A glutamate at the end of a strand offers its charged side chain beside an otherwise largely hydrophobic patch of leucine, isoleucine and tyrosine. This site belongs to an Inhibitor I9 domain-containing protein from Hanseniaspora, and the binder is a 114-residue nanobody.

Target: MSFAANDFKTILLTFKDSSAAETFKKQASKLNGEIVHEYSLIKGLAVKVPKSLNLDSLKDNKDHGIVHVEEDQEVKTST

Starting nanobody: QVQLVESGGGLVQAGGSLRLSCAASGSISSFLLMGWYRQAPGKQRELVAAILSSGRIAYADSVKGRFTLSRDNAKNTVYLQMNSLKPEDTAVYYCNVLGNDFYWGQGTQVTVSS

The predicted pose of the binder on its target:
């Protein structure tokens, strides 16, 4: 099955501990999210989520144990 | 297609230093994470150091204080300065970039002789 990629974006979440990251993995489908990769050293998950997802609400919800939400940062290649 | 160009691996005596480079080329214009994994024979690949788009950096405990990760945003390049190398640092080192998708380099061999 193929969906338009422009409806989703990849974010990187970092968690306070591994238990919070594991709990989030189990709940990701409730946010229509797909785990793309796990970075265990930083207690992080790369997650593909709908562009409509409110990232500020996600970050502010301390029950998830999220300590930071990384979003795409433009990298300049020339002047 | 994004390509990762790794360099800087080699053979070095214990206590020595190497500097690894990973340059992202092609059409990449953004990233969430750039970092280094390593895999020693018979072991699982492990994340050694990573820099996030916010500028935050993380290190594995086994390399903290000896390895320094830095980023040159103008060149889409990360560097891993490896000092005080030990035989147990011997591994293939892989660059990893997370952006619109995730990418792996082909790996560069680091061999530390006693």
């Amino acid at each position: 099955m193929s969906f338009a990629a422009n409806d989703f974006k990849t974010i990187l979440l970092t968690f306070k501990d591994s238990s919070a990251a594991e709990t989030f993995k189990k709940q990701a489908s409730k946010l229509n999210g797909e785990i793309v990769h796990e970075y265990s050293l930083i207690k992080g998950l790369a997650v593909k989520v709908p562009k409509s997802l409110n990232l500020d609400s996600l970050k502010d919800n301390k029950d998830h144990g999220i300590v930071h939400v990384e979003e795409d940062q433009e990298v300049k290649t020339s002047t | 297609q994004v390509q990762l160009v790794e360099s800087g691996g080699g053979l070095v005596q214990a206590g020595g230093s190497l500097r690894l480079s990973c340059a992202a080329s092609g059409s990449i214009s953004s990233f969430l994470l750039m970092g280094w994994y390593r895999q020693a024979p018979g072991k699982q690949r492990e994340l050694v150091a990573a820099i996030l788009s916010s500028g935050r950096i993380a290190y594995a405990d086994s390399v903290k204080g000896r390895f320094t990760l830095s980023r040159d945003n103008a060149k889409n390049t990360v560097y891993l300065q490896m000092n005080s190398l030990k035989p147990e640092d011997t591994a293939v080192y892989y660059c990893n970039v997370l952006g619109n998708d995730f990418y792996w380099g082909q790996g560069t061999q680091v061999t530390v002789s006693s």

Numbering runs sequentially along each chain and follows no antibody scheme. Every structure here, and every gain, loss or tie, is a computational estimate rather than a measurement.

In the starting model, the binder's CDR2 serines S53 and S54 hydrogen-bond to that glutamate, target E70. Binder L32, L33, L52 and L98 gather around target L12, while binder N96 and Y37 hydrogen-bond to target Y39 and H37, respectively. Each variant is built on the current lead, initially this design, and compared with it.

## Variant 1: S54N

S54N in CDR2 has a strongly negative predicted effect. The original serine hydrogen-bonds to target E70 through both backbone and side chain. Asparagine can also donate hydrogen bonds, but its greater length may suit this setting less well. The variant cannot be placed reliably, so its contacts are unknown.

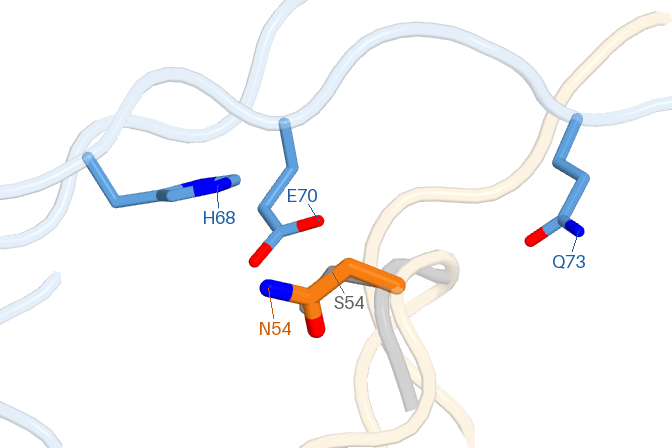
S54N overlaid on the earlier pose near target H68, E70 and Q73, with the old side chain gray, the new one orange and target residues blue. Throughout, dashed lines are the polar contacts of just the one model drawn; the text follows the consensus of the predictions, so the two can differ.

## Variant 2: L33F

With L33F in CDR1, predicted affinity falls. The leucine rests against target L12 and Y39. Phenylalanine is also hydrophobic but larger and more rigid, so crowding is plausible, though the modelled pose is too uncertain to show it.

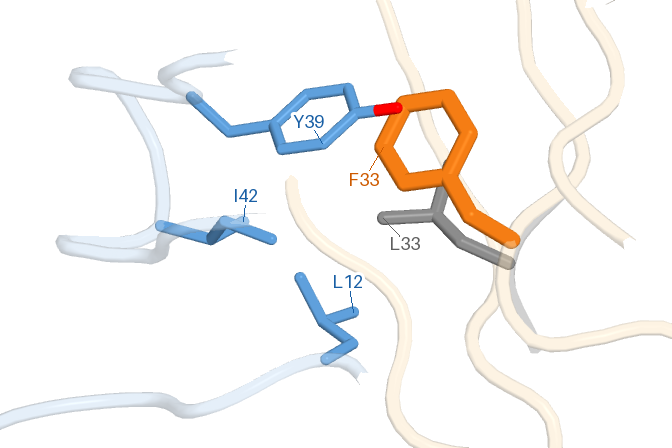
L33F beside target L12, Y39 and I42.

## Variant 3: S53T and R56K

The CDR2 pair S53T and R56K scores far below the current lead. Binder S53 hydrogen-bonds to target E70 and the E71 backbone and lies against Q73, while R56 only grazes target T14, H68 and E70. The substitutions preserve the hydroxyl and the positive charge, yet no dependable pose emerges, and neither can be blamed alone.

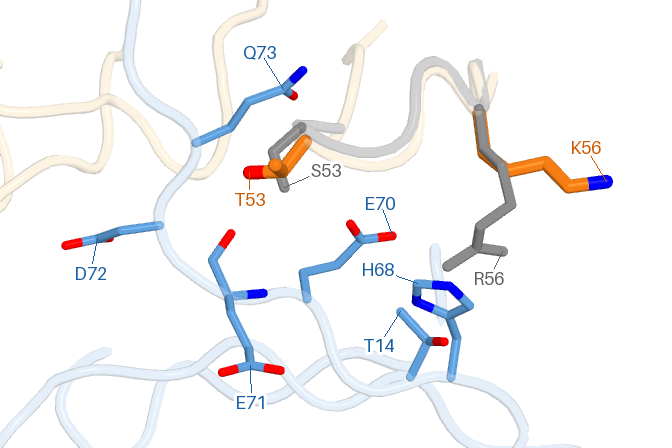
S53T and R56K overlaid on the earlier pose, near target T14, H68 and E70 through Q73.

## Variant 4: N96H

N96H in CDR3 raises predicted affinity sharply. Histidine keeps asparagine's hydrogen bond to target Y39 and also lays its ring against the tyrosine, a combination that probably explains the gain. Elsewhere, binder A58 reaches target L41, while binder S29 loses its backbone bond to target V75 and binder Y37 no longer leans on Y39. This variant becomes the current lead.

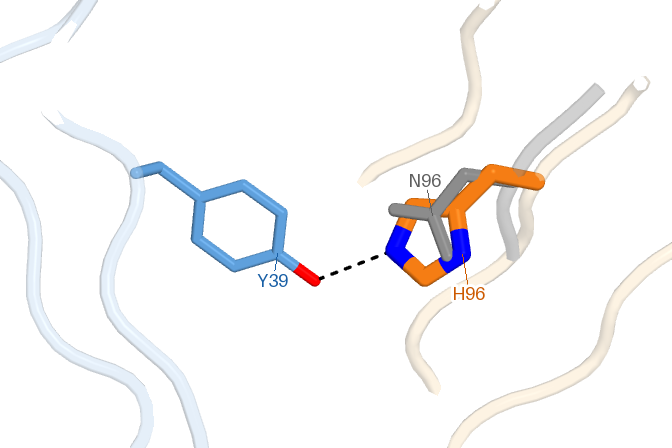
N96H beside target Y39.

## Variant 5: L52T and G99I

Together, L52T and G99I leave predicted affinity about level. In CDR2, L52 lies against target I42 and E70; threonine instead touches L12 and hydrogen-bonds to E70, and binder S53 adds a backbone bond to that glutamate. In CDR3, position 99 only brushes target T10 and D72 with either residue. The individual effects could be small or could cancel, and neither substitution is kept.

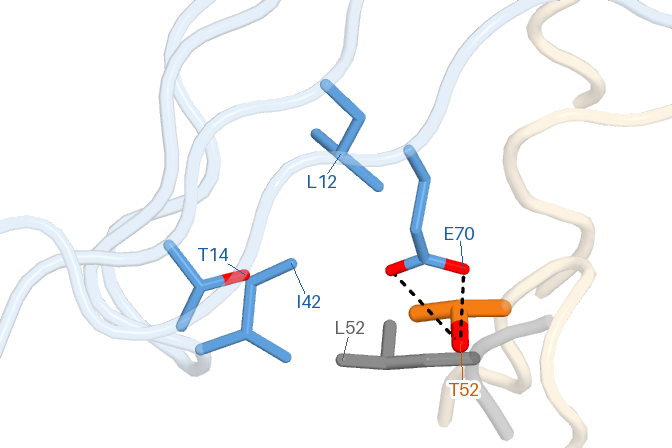
L52T among target L12, T14, I42 and E70.

## Variant 6: S54N

On the H96 background, S54N scores below the current lead. The serine's bonds to target E70 disappear, and asparagine finds no lasting contact in their place, which likely accounts for the drop. Binder L33 also slips away from target L12, although binder W104 gains contact with target H37.

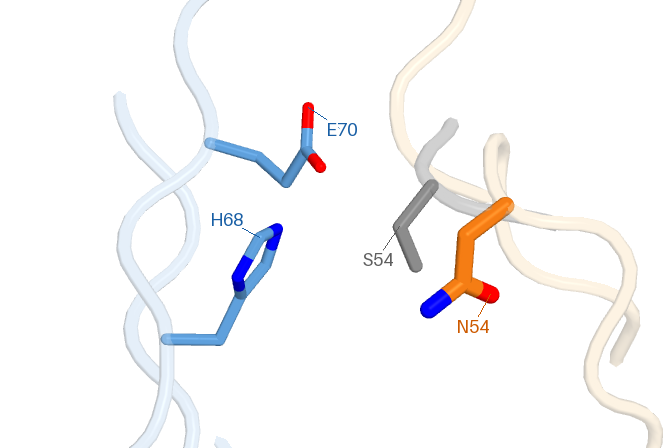
S54N near target H68 and E70.

## Variant 7: L52G

Predicted affinity falls steeply with L52G. Glycine removes the side chain that covers target I42 and E70, and may also loosen CDR2. Both explanations are inferences, since the model yields no trustworthy placement.

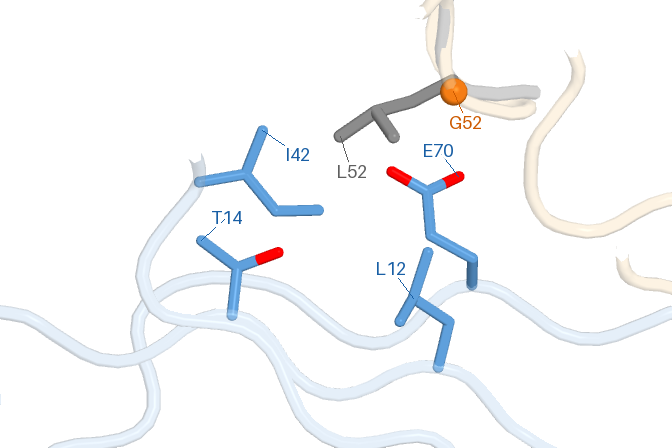
L52G overlaid on the earlier pose, among target L12, T14, I42 and E70.

## Variant 8: I57T and H96N

The predicted effect of I57T with H96N is negative. CDR2 position 57 makes no consistent target contact with either residue. Asparagine at 96 retains the hydrogen bond to target Y39 but gives up the ring contact. Variant 4 points to this reversal as the likely cause, though I57T may contribute.

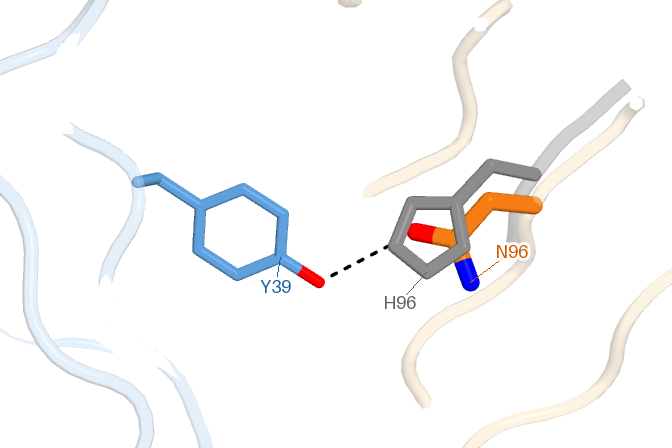
H96N beside target Y39.

## Variant 9: L33F

L33F, now alongside H96, scores far below the current lead. Phenylalanine keeps leucine's contacts with target L12 and Y39 and extends to I42. Meanwhile, binder L32, L52 and A58 lose their contacts with target L12, I42 and L41, respectively. The larger ring appears to gain its reach at its neighbours' expense.

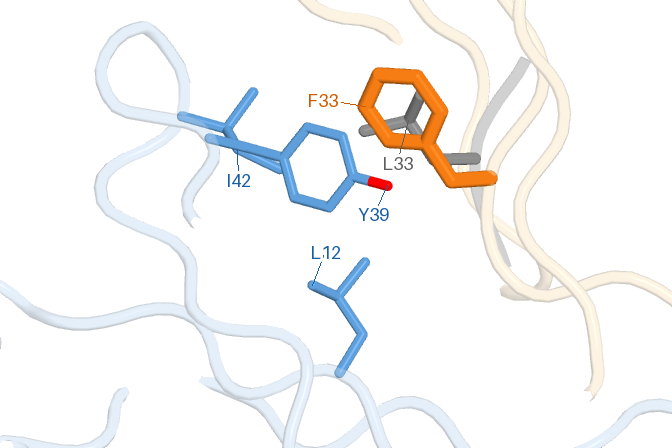
L33F among target L12, Y39 and I42.

## Variant 10: L52T and F102Y

Predicted affinity rises with L52T and F102Y. Threonine again trades leucine's contact with target I42 for L12 and a hydrogen bond to E70. Binder S53 gains a backbone bond to E70, and binder R56 settles against target T14 and hydrogen-bonds to it. In CDR3, F102 rests on target V36 and H37, whereas tyrosine only skims V36.

The richer CDR2 network is a plausible cause, but L52T is never tested alone and its pairing in variant 5 is neutral. Both substitutions enter the current lead.

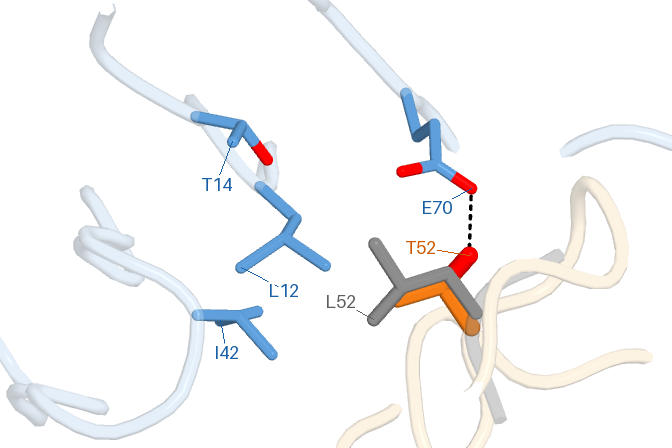
L52T with target L12, T14, I42 and E70.

## Variant 11: A58S

A58S makes no appreciable difference to predicted affinity. Both small side chains sit against target L41 from this CDR2 position, and a leucine side chain offers the added hydroxyl no bonding partner. The current lead keeps alanine.

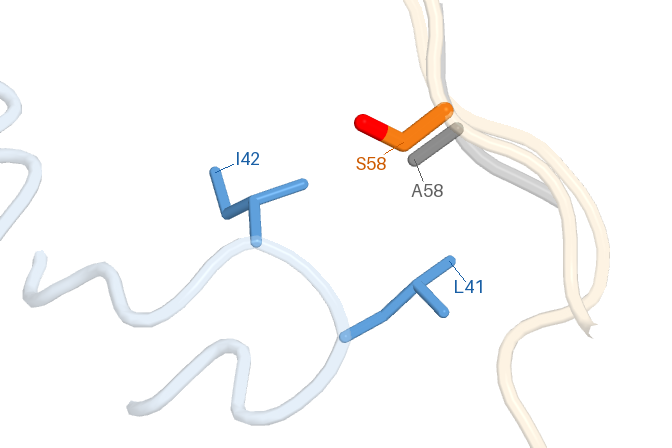
A58S near target L41 and I42.

## Variant 12: L98R

L98R in CDR3 lowers predicted affinity. Leucine touches target L12, Y39 and A46; arginine keeps Y39 and A46 but loses L12, as does binder L33. A new hydrogen bond from binder N100 to the target T10 backbone does not compensate. A long, charged side chain seems ill suited to this hydrophobic patch.

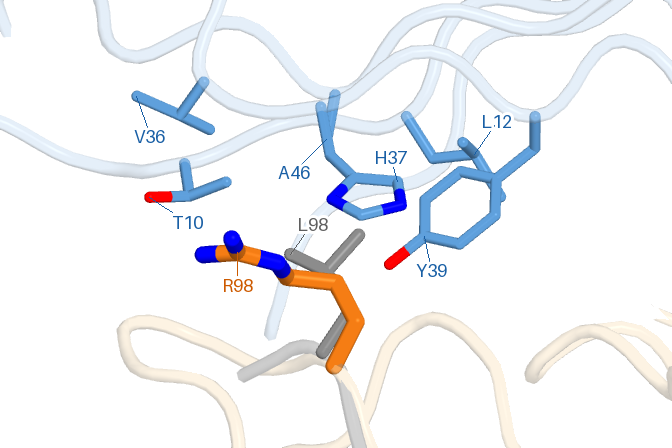
L98R among target T10, L12, V36, H37, Y39 and A46.

## Variant 13: L33I and N100L

Combining L33I with N100L has a large negative predicted effect. Isoleucine still meets target L12 and Y39, and CDR3 position 100 keeps its backbone bond to target T10. Binder L98 loses target L12, while binder L32 gains target D72. These modest shifts do not readily explain so large a fall or reveal which substitution is responsible.

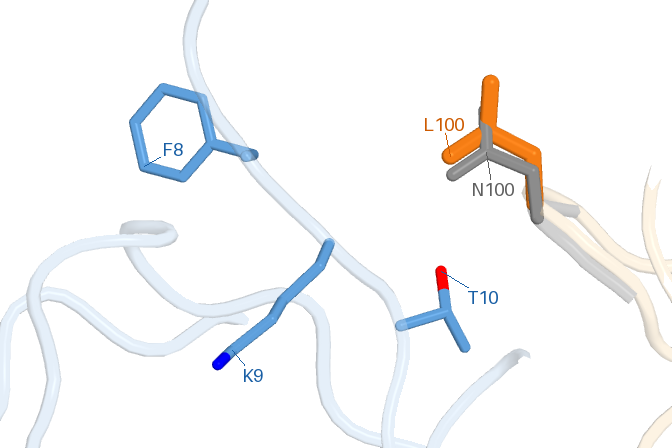
N100L near target F8, K9 and T10.

## Variant 14: S53D and G99D

The S53D and G99D variant scores far below the current lead. Binder S53 bonds to target E70 through backbone and side chain, while G99 has only slight contact with target T10. Aspartate at 53 would replace a hydrogen-bond donor with a negative charge beside the glutamate. Repulsion is plausible, but the pose is unresolved and G99D may share the cost.

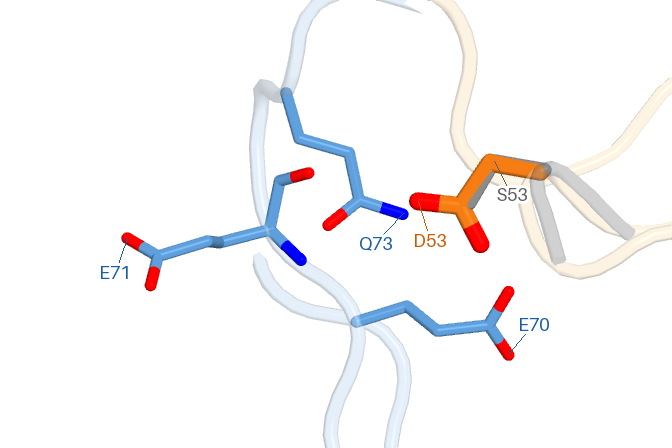
S53D overlaid on the earlier pose, near target E70, E71 and Q73.

## Variant 15: S54N

With T52 and Y102 in place, the predicted effect of S54N is roughly neutral. Asparagine loses serine's side-chain bond to target E70 but this time keeps the backbone bond and rests against the glutamate. Perhaps T52 helps hold the loop there, so the substitution's cost depends on its surroundings. Serine stays.

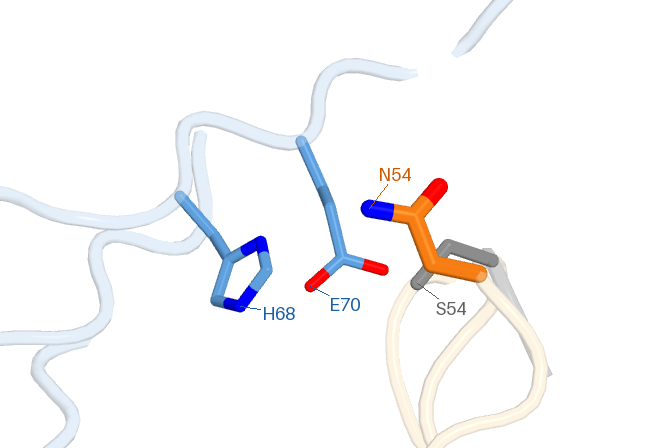
S54N beside target H68 and E70.

## Variant 16: H96M

H96M brings a steep fall in predicted affinity. Methionine hardly reaches target Y39, losing both histidine's hydrogen bond and its ring contact. Binder Y37 also loses its bond to target H37 and binder L98 leaves target L12, although binder S30 gains target Q73. Hydrophobic bulk alone seems no substitute for a polar ring here.

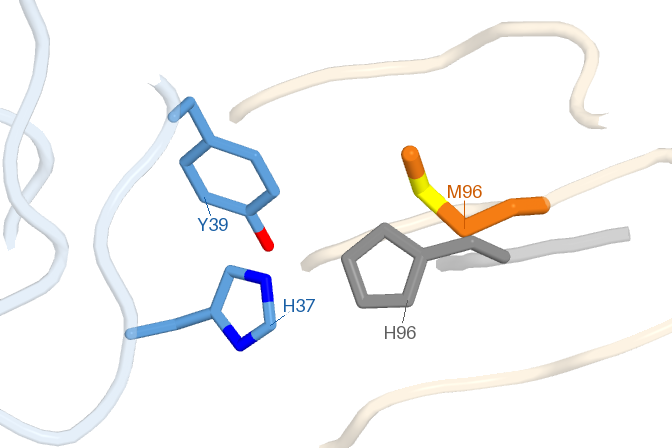
H96M near target H37 and Y39.

## Variant 17: Y102V

Y102V scores above the current lead. Tyrosine has only a glancing contact with target V36, and valine touches V36 and H37 just as lightly. However, binder H96 now lies against target H37 too, so the smaller neighbour may help by giving it room. The substitution is kept.

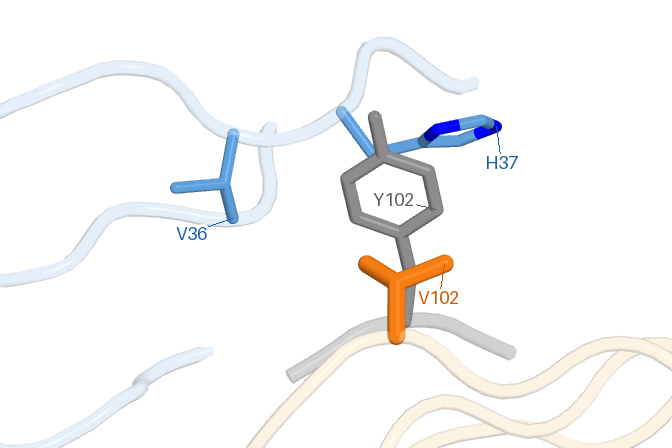
Y102V near target V36 and H37.

## The final design

Variant 17 is the best overall, carrying L52T, N96H and F102V relative to the start. Its predicted affinity is far higher than the starting design's, and its modelled interface is moderately confident.

Final nanobody: QVQLVESGGGLVQAGGSLRLSCAASGSISSFLLMGWYRQAPGKQRELVAAITSSGRIAYADSVKGRFTLSRDNAKNTVYLQMNSLKPEDTAVYYCHVLGNDVYWGQGTQVTVSS

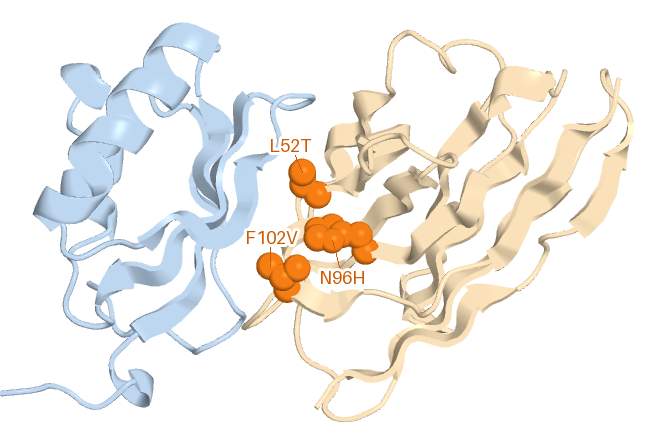
The final complex, with the target pale blue, the binder pale orange and side chains that differ from the start as orange spheres.

## What this target wants

Around target E70, the predictions favor small hydrogen-bond donors at binder positions 52 to 54: threonine, serine and serine. In the final model, binder R56 adds a salt bridge to E70, and binder D101 forms another with target K48.

At target Y39, they favor histidine at binder position 96, which supplies both a hydrogen bond and ring contact. Around target L12, leucines at 32, 33 and 98 form the hydrophobic centre. At 102, valine is preferred to tyrosine, and 58 accepts alanine or serine.

The predictions argue against phenylalanine at 33, glycine at 52, methionine at 96 and arginine at 98. Asparagine at 54 is at best neutral. Isoleucine at 33 and threonine or aspartate at 53 also look risky, though each appears only alongside another substitution.